# A nanobody against tRNA 2-thiouridine synthesizing protein C

The site on tRNA 2-thiouridine synthesizing protein C poses a problem of mixed chemistry. Its largely helical surface sets several acidic side chains and an arginine among small and hydrophobic residues. A binder has to cover the nonpolar parts while leaving each nearby charge either a partner or access to water.

The binder is a nanobody (VHH), and each variant is made from the current lead and compared with it. Every structure and binding outcome described here comes from computational prediction, with nothing measured.

Target sequence: MSKIAMILRKAPYGDINAAEAVRHALGAVSDDMEVSLILVDGGVLLTRKGQDDTGTGFTNLETSLKDCKEMGVEVVADNLSLIEHGLKEEDVVDGVKLTDEDAIAAILKEAEKTMIF

Starting design, the first lead: EVQLVESGGGVVQPGGSLRLSCAASGFTFSRAVMRWYRQAAGIERELIASIYPNGRTKYVDSVKGRFTISRDNSENTMYLQMNSLRAEDTGLYYCAALVELPEGDWRLYWGQGTLVTVSS

Predicted starting complex, target first:
């Protein structure tokens, strides 16, 4: 079983990197890979509930994250990054694991390949 | 428009068998990852079986050896053969498809579900 980690560092608002990270994650699932999507720094903003669809490239991110969860992508968010961006546990969509640097390092140690966005 | 329509659910006694079907339209069926999920009352929907475009299959442990997922690309239909059914297999069974869109996006589509009841 091939394992791949996708790290999203940049905020989703005004940058397509979040969309690219999700596209790669779901594409890897379609190739029968074990996938982790790791949200750090600005990337944790992807987890915020109630993101509105305004007809931009941001339009489907909340739906895409739900699809990742349903397809078995392990979605993790760095707790320190959440605090730094003012997000509380109640602000985070369901199915995201709130974790720390040690758990993220363990995921990365086991990944065969890592991509950063 | 993507459509997934499940059928074949019903009431069956423990130890019995059912065959579920999922008729698909609106996308290139042969390129999609197809899956069966089930949802028992009060529980989150769980993945139970997957079949990939290359024919590879995966199952959760609780159904392994009892359930068989298959696909017929000429009929755009996925199946789930369920044997040796148990009370804990009772639930609403959903077909799902992971579909690649023209822009390189991926979307997960869901059927409406078909009910399987295993009771004496």

Residues are numbered sequentially along each chain, without an antibody numbering scheme.

## CDR3 against the target helices

The predicted affinity conferred by Leu108His trails that of the current lead. Leu108, in the binder's CDR3, rests against Asp67, Glu70 and Met71 of the target, and its backbone hydrogen-bonds to Asp67. The histidine variant cannot be placed reliably, so its contacts are unknown. A polar, rigid ring is probably a poorer match than leucine for methionine and the carbon stems of the acids.

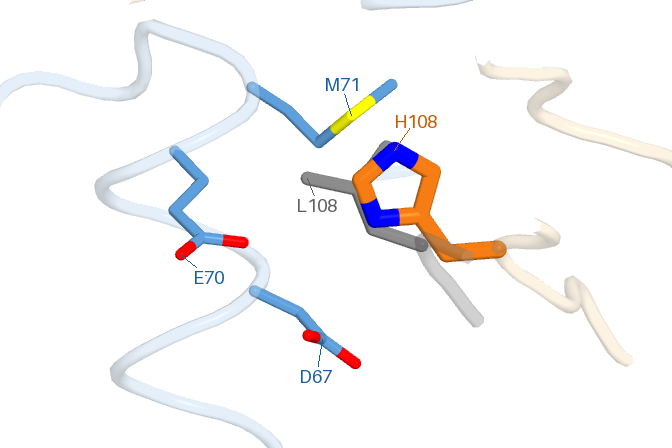
Leu108His, with the old side chain in gray, the new one in orange, and target residues Asp67, Glu70 and Met71 in blue. Only one of the repeated predictions is pictured each time, with dashes for its possible hydrogen bonds; the description keeps to bonds found in a majority of the models.

Consider Gly104Arg. Relative to the current lead, the modelled affinity of this binder is lowered. Gly104 of CDR3 only grazes the target's Arg23, and no dependable arrangement emerges once it is replaced. Repulsion between the two arginines is one possible cause, as are added bulk and the loss of glycine's backbone freedom.

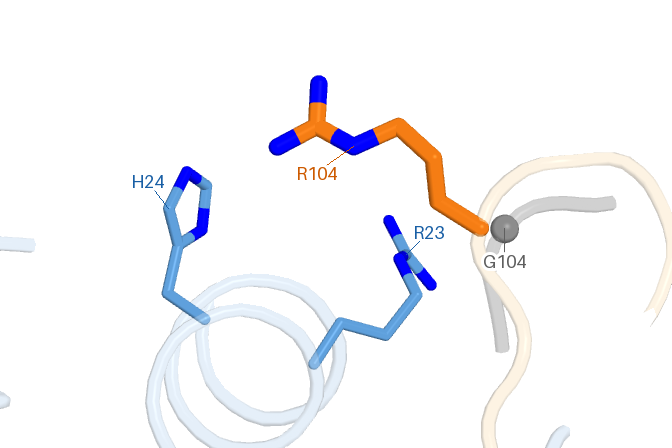
Gly104Arg beside Arg23 and His24 of the target.

Carrying Gly104Ala, the binder is predicted to bind worse than the current lead. Alanine adds only an uncharged methyl group near the target's Arg23, yet the binding geometry again becomes uncertain. Charge cannot account for both results, which suggests that the loop needs a backbone shape or a close fit that glycine allows.

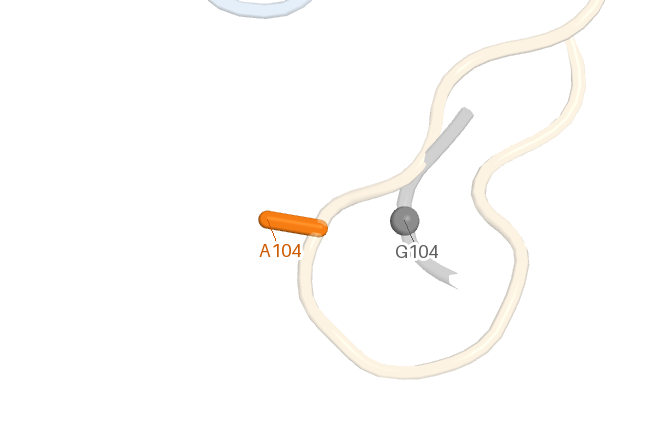
Gly104Ala, with no target residue near enough to be drawn.

Predicted binding to the target under Arg107Ser is impaired. The binder's Arg107 makes only marginal contact with the target's Asp67, and the serine variant has no trustworthy placement. So light a contact explains little, though a long cationic side chain may attract this acidic helix from a distance, which serine cannot do.

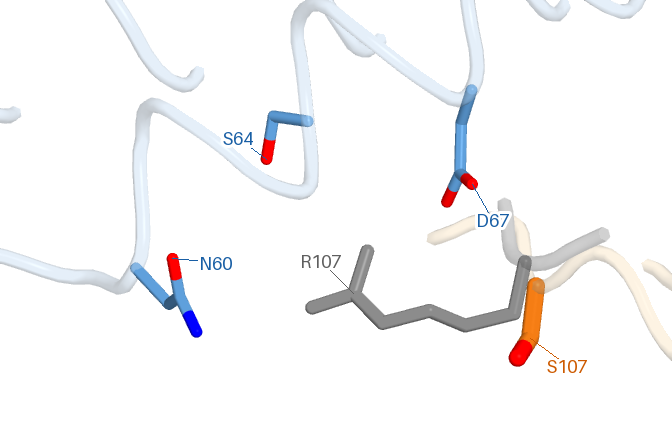
Arg107Ser with target residues Asn60, Ser64 and Asp67.

## The Ser30 and Asp32 patch and the CDR3 flanks

The computed affinity conferred by Val33His + Tyr52His falls short of the current lead's. In the lead, Val33 of CDR1 sits against the target's Ser30, while Tyr52 of CDR2 lies on the target's Asp32 and hydrogen-bonds to it. Neither histidine can be located with confidence. Crowding at Ser30 or poorer coverage of Asp32 could be responsible, and the paired replacements leave that open.

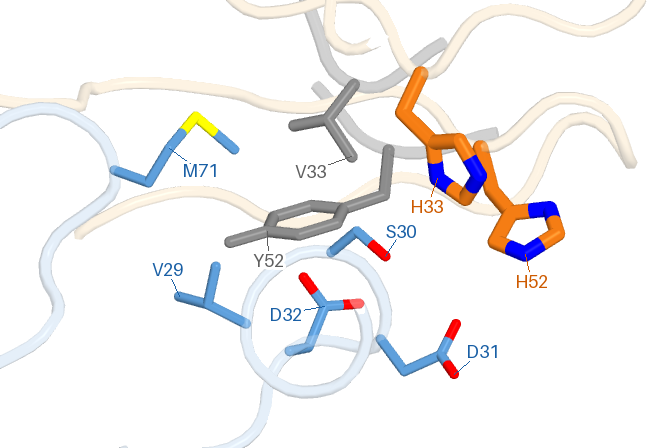
Val33His + Tyr52His near the target's Val29, Ser30, Asp31, Asp32 and Met71.

Consider Leu108Lys, which lowers the expected affinity relative to the current lead. Lysine might seem a natural partner for the target's Asp67 and Glu70, but leucine's packing on these residues and Met71 gives way to an unresolved complex. Together with the histidine result, this suggests that binder position 108 needs nonpolar packing despite its acidic neighbours.

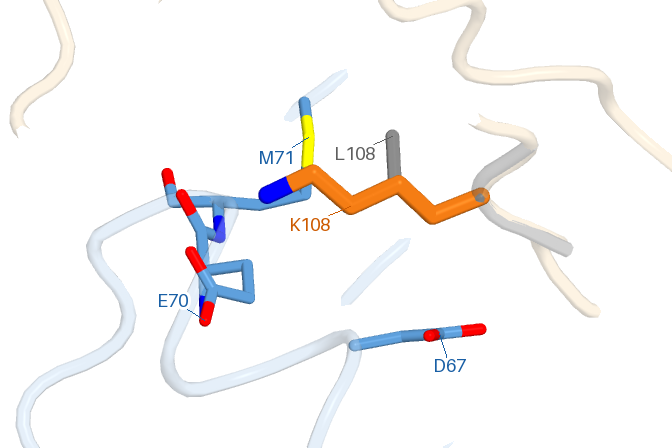
Leu108Lys laid onto the earlier design's pose, with target residues Asp67, Glu70 and Met71.

Carrying Asp105Leu, the binder is modelled as binding worse than the current lead. Asp105 of CDR3 lies against the target's Arg23 and forms a salt bridge with it. Leucine branches similarly but has no charge, and the variant finds no well-defined fit. Loss of the ion pair is the simplest interpretation.

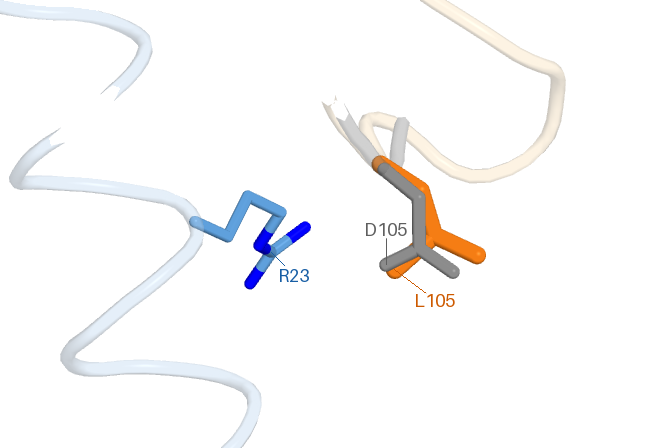
Asp105Leu facing the target's Arg23.

Under Lys58Asn, predicted binding is impaired. Lys58 of CDR2 forms a salt bridge with Asp32, in a loop of the target. Asparagine is shorter and neutral, and the model leaves its contacts undetermined. Charge and length change together here, so this variant alone cannot show which matters.

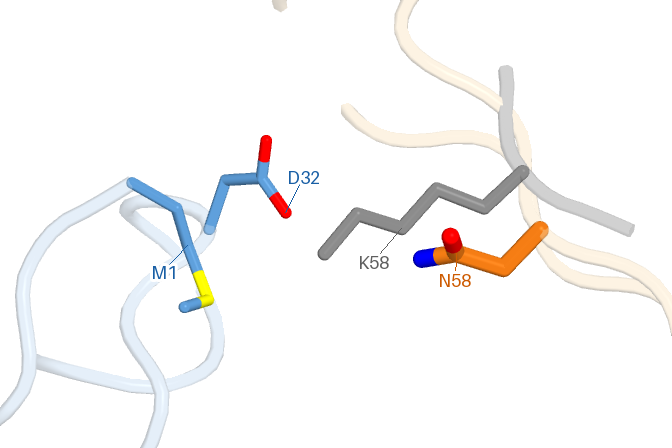
Lys58Asn with Met1 and Asp32 of the target.

The affinity predicted for Gly104Tyr trails that of the current lead. A large aromatic ring replaces a residue that merely brushes the target's Arg23, and the complex is no longer placed reliably. Charged, small and aromatic side chains all fare worse here, which points to a need for glycine itself.

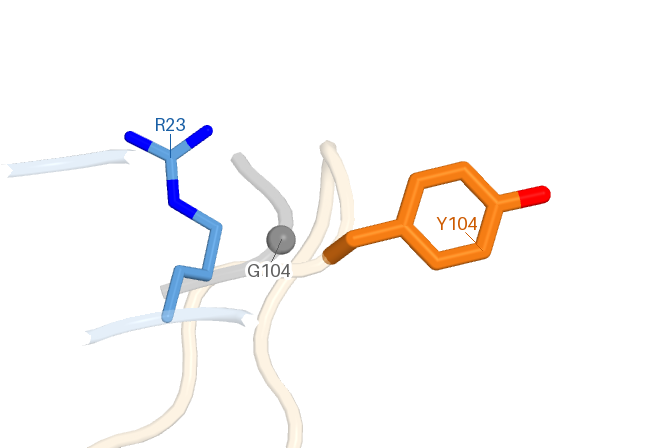
Gly104Tyr next to the target's Arg23.

Consider Lys58Met. Relative to the current lead, the computed affinity is neither clearly raised nor lowered, and the replacement is not carried forward. The salt bridge to the target's Asp32 disappears, and methionine makes no consistent contact in its place. That bridge therefore looks dispensable, perhaps because the binder's Arg56 also pairs with Asp32. Asparagine's poorer showing may instead reflect the loss of a long, flexible side chain.

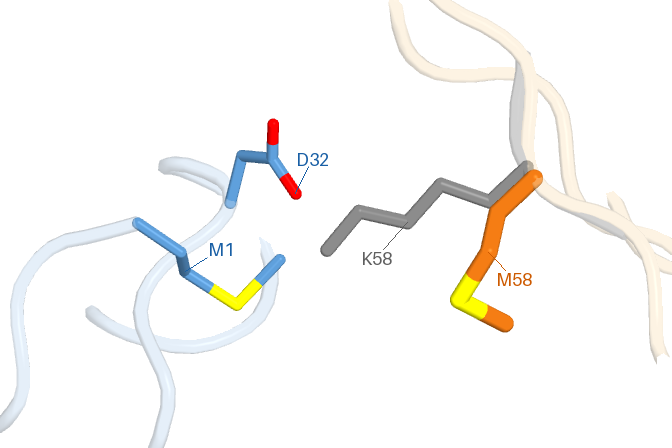
Lys58Met with the target's Met1 and Asp32.

Carrying Arg35Tyr + Tyr52Phe, the binder is expected to bind worse than the current lead. Arg35 of CDR1 hydrogen-bonds to the target backbone at Glu70 and Met71 and leans on Met71, while the binder's Tyr52 hydrogen-bonds to the target's Asp32. The variant gives no reliable contacts to compare. Tyrosine is unlikely to reproduce arginine's spread of hydrogen-bond donors, and phenylalanine lacks a hydroxyl, so either replacement could contribute.

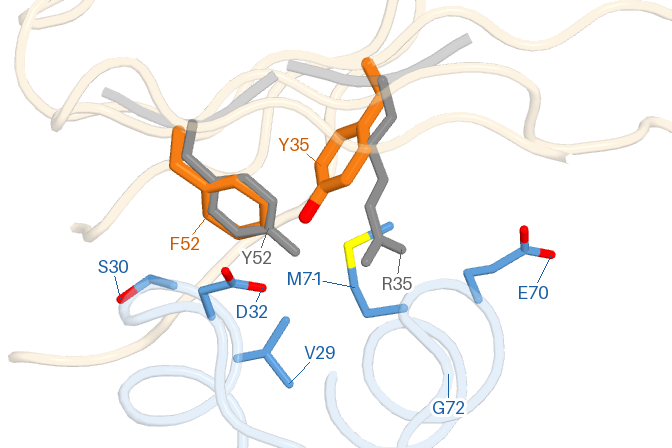
Arg35Tyr + Tyr52Phe among target residues Val29, Ser30, Asp32, Glu70, Met71 and Gly72.

Modelled binding under Asp105Ile is impaired. Like leucine, isoleucine cannot keep the salt bridge to the target's Arg23, and it too leaves the binder's position in doubt. Two differently branched hydrophobic residues give the same outcome, supporting the inference that the carboxylate matters. The starting design remains the current lead.

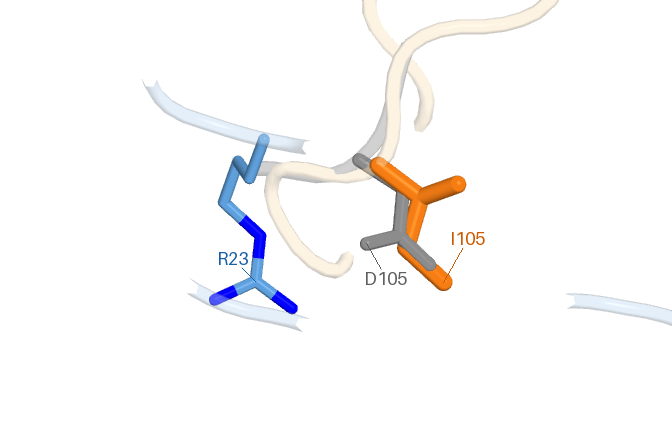
Asp105Ile opposite Arg23 of the target.

## CDR2 and the interface margins

The predicted affinity conferred by Tyr52Phe + Arg56Lys exceeds that of the current lead, and this variant takes its place. Phe52 gives up tyrosine's hydrogen bond to the target's Asp32 but still lies against that residue. Lys56, also in CDR2, retains arginine's salt bridge to Asp32 without its packing contact.

These contacts do not explain the gain, and neither replacement can be credited alone. The hydroxyl at position 52 does appear unnecessary in this setting, which makes Arg35Tyr the likelier liability in the earlier pair.

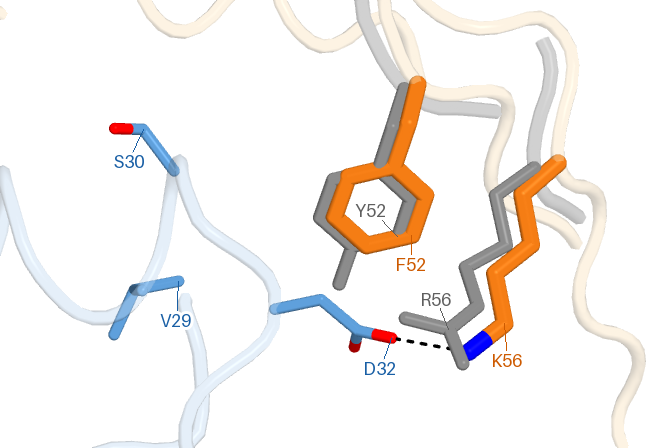
Tyr52Phe + Arg56Lys beside the target's Val29, Ser30 and Asp32.

Consider Glu103Asn. Relative to the current lead, the modelled affinity is raised, and the replacement is kept. This CDR3 position skims the target's Arg23 both before and after, and the contacts that change lie elsewhere. The binder's framework residue Tyr37 trades its hydrogen bond to the backbone of the target's Glu70 for a side-chain hydrogen bond and packing, and Lys56 settles against the target's Asp32. Meanwhile, the binder's Arg45 loses a salt bridge to Glu70, and its Leu98 loses contact with the target's Ser30.

This mixed exchange offers no clear cause. Removing a negative charge may help on a mostly acidic site.

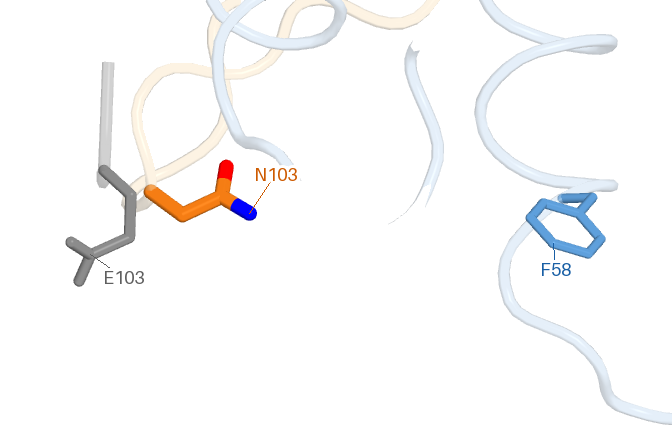
Glu103Asn with Phe58 of the target.

Carrying Lys56Ala + Leu98Val, the binder is predicted to bind far worse than the current lead. In the lead, Lys56 touches the target's Asp32 and forms a salt bridge with it, and Leu98 of CDR3 rests on the target's Met71. With both side chains shortened, no convincing complex emerges. Alanine cannot make the ion pair and valine may not reach the methionine, but their shares of this large loss cannot be separated.

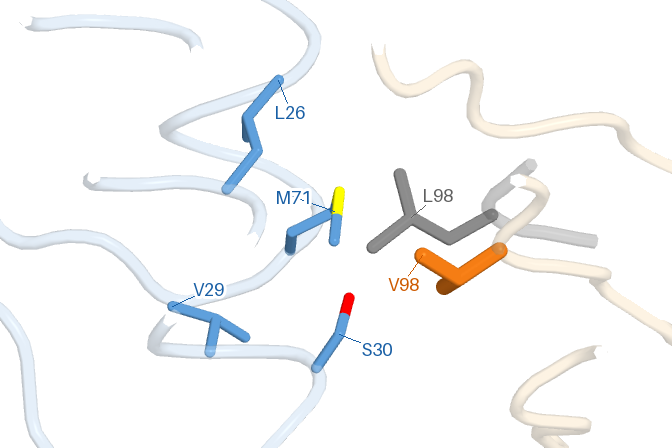
Leu98Val with target residues Leu26, Val29, Ser30 and Met71.

Predicted binding to the target under Pro53Lys is improved, and the variant becomes the current lead. Pro53 of CDR2 lightly touches the target's Ser30, whereas lysine makes a similarly faint contact with Asp31. The binder's Leu98 also regains its packing against Ser30. A positive charge near the acidic Asp31 and Asp32 may help, as may release from proline's backbone constraint, although no new salt bridge appears.

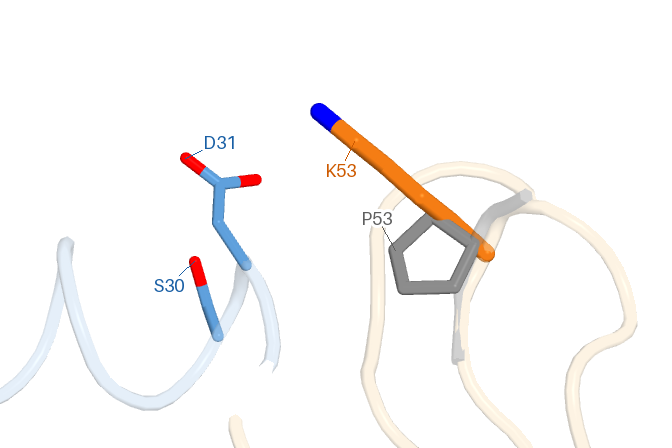
Pro53Lys near Ser30 and Asp31 of the target.

## The whole interface

The best design of the series carries Tyr52Phe + Pro53Lys + Arg56Lys + Glu103Asn. It is predicted to bind far better than the starting design, and its interface is modelled with confidence.

Final sequence: EVQLVESGGGVVQPGGSLRLSCAASGFTFSRAVMRWYRQAAGIERELIASIFKNGKTKYVDSVKGRFTISRDNSENTMYLQMNSLRAEDTGLYYCAALVELPNGDWRLYWGQGTLVTVSS

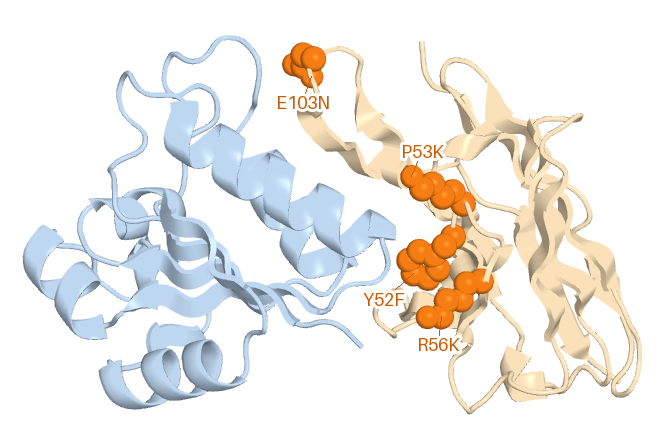
The final complex, with the target in pale blue, the binder in pale orange, and side chains that differ from the start as orange spheres.

The predictions favor a binder that covers the target helices with hydrophobic side chains. The binder's Trp106 spans the target's Arg23, Leu26, Gly27 and Ser30, its Val33 and Leu98 meet Ser30, and its Leu98 and Leu108 cover Met71. Around the target's Glu70, the binder supplies hydrogen bonds from Arg35 and Tyr37 and packing from Trp110. Support for Tyr37 and the tryptophans comes from modelled contacts alone, since none is varied.

They also favor matching the site's charges. The binder's Asp105 pairs with the target's Arg23, and in the final design its Arg107 bridges to Asp67 and lies against Thr63. The target's Asp32 is best served by phenylalanine at binder position 52 together with lysine at 56, while position 58 accepts either lysine or methionine. At the binder's margins, lysine is preferred to proline at 53, and asparagine to glutamate at 103.

The replacements predicted to weaken binding are those that add a side chain at Gly104, put a hydrophobic residue at 105 or a polar one at 108, or place a short polar residue at 58 or 107. The pairs Val33His + Tyr52His and Arg35Tyr + Tyr52Phe are also disfavored, and shortening positions 56 and 98 together carries the heaviest predicted cost.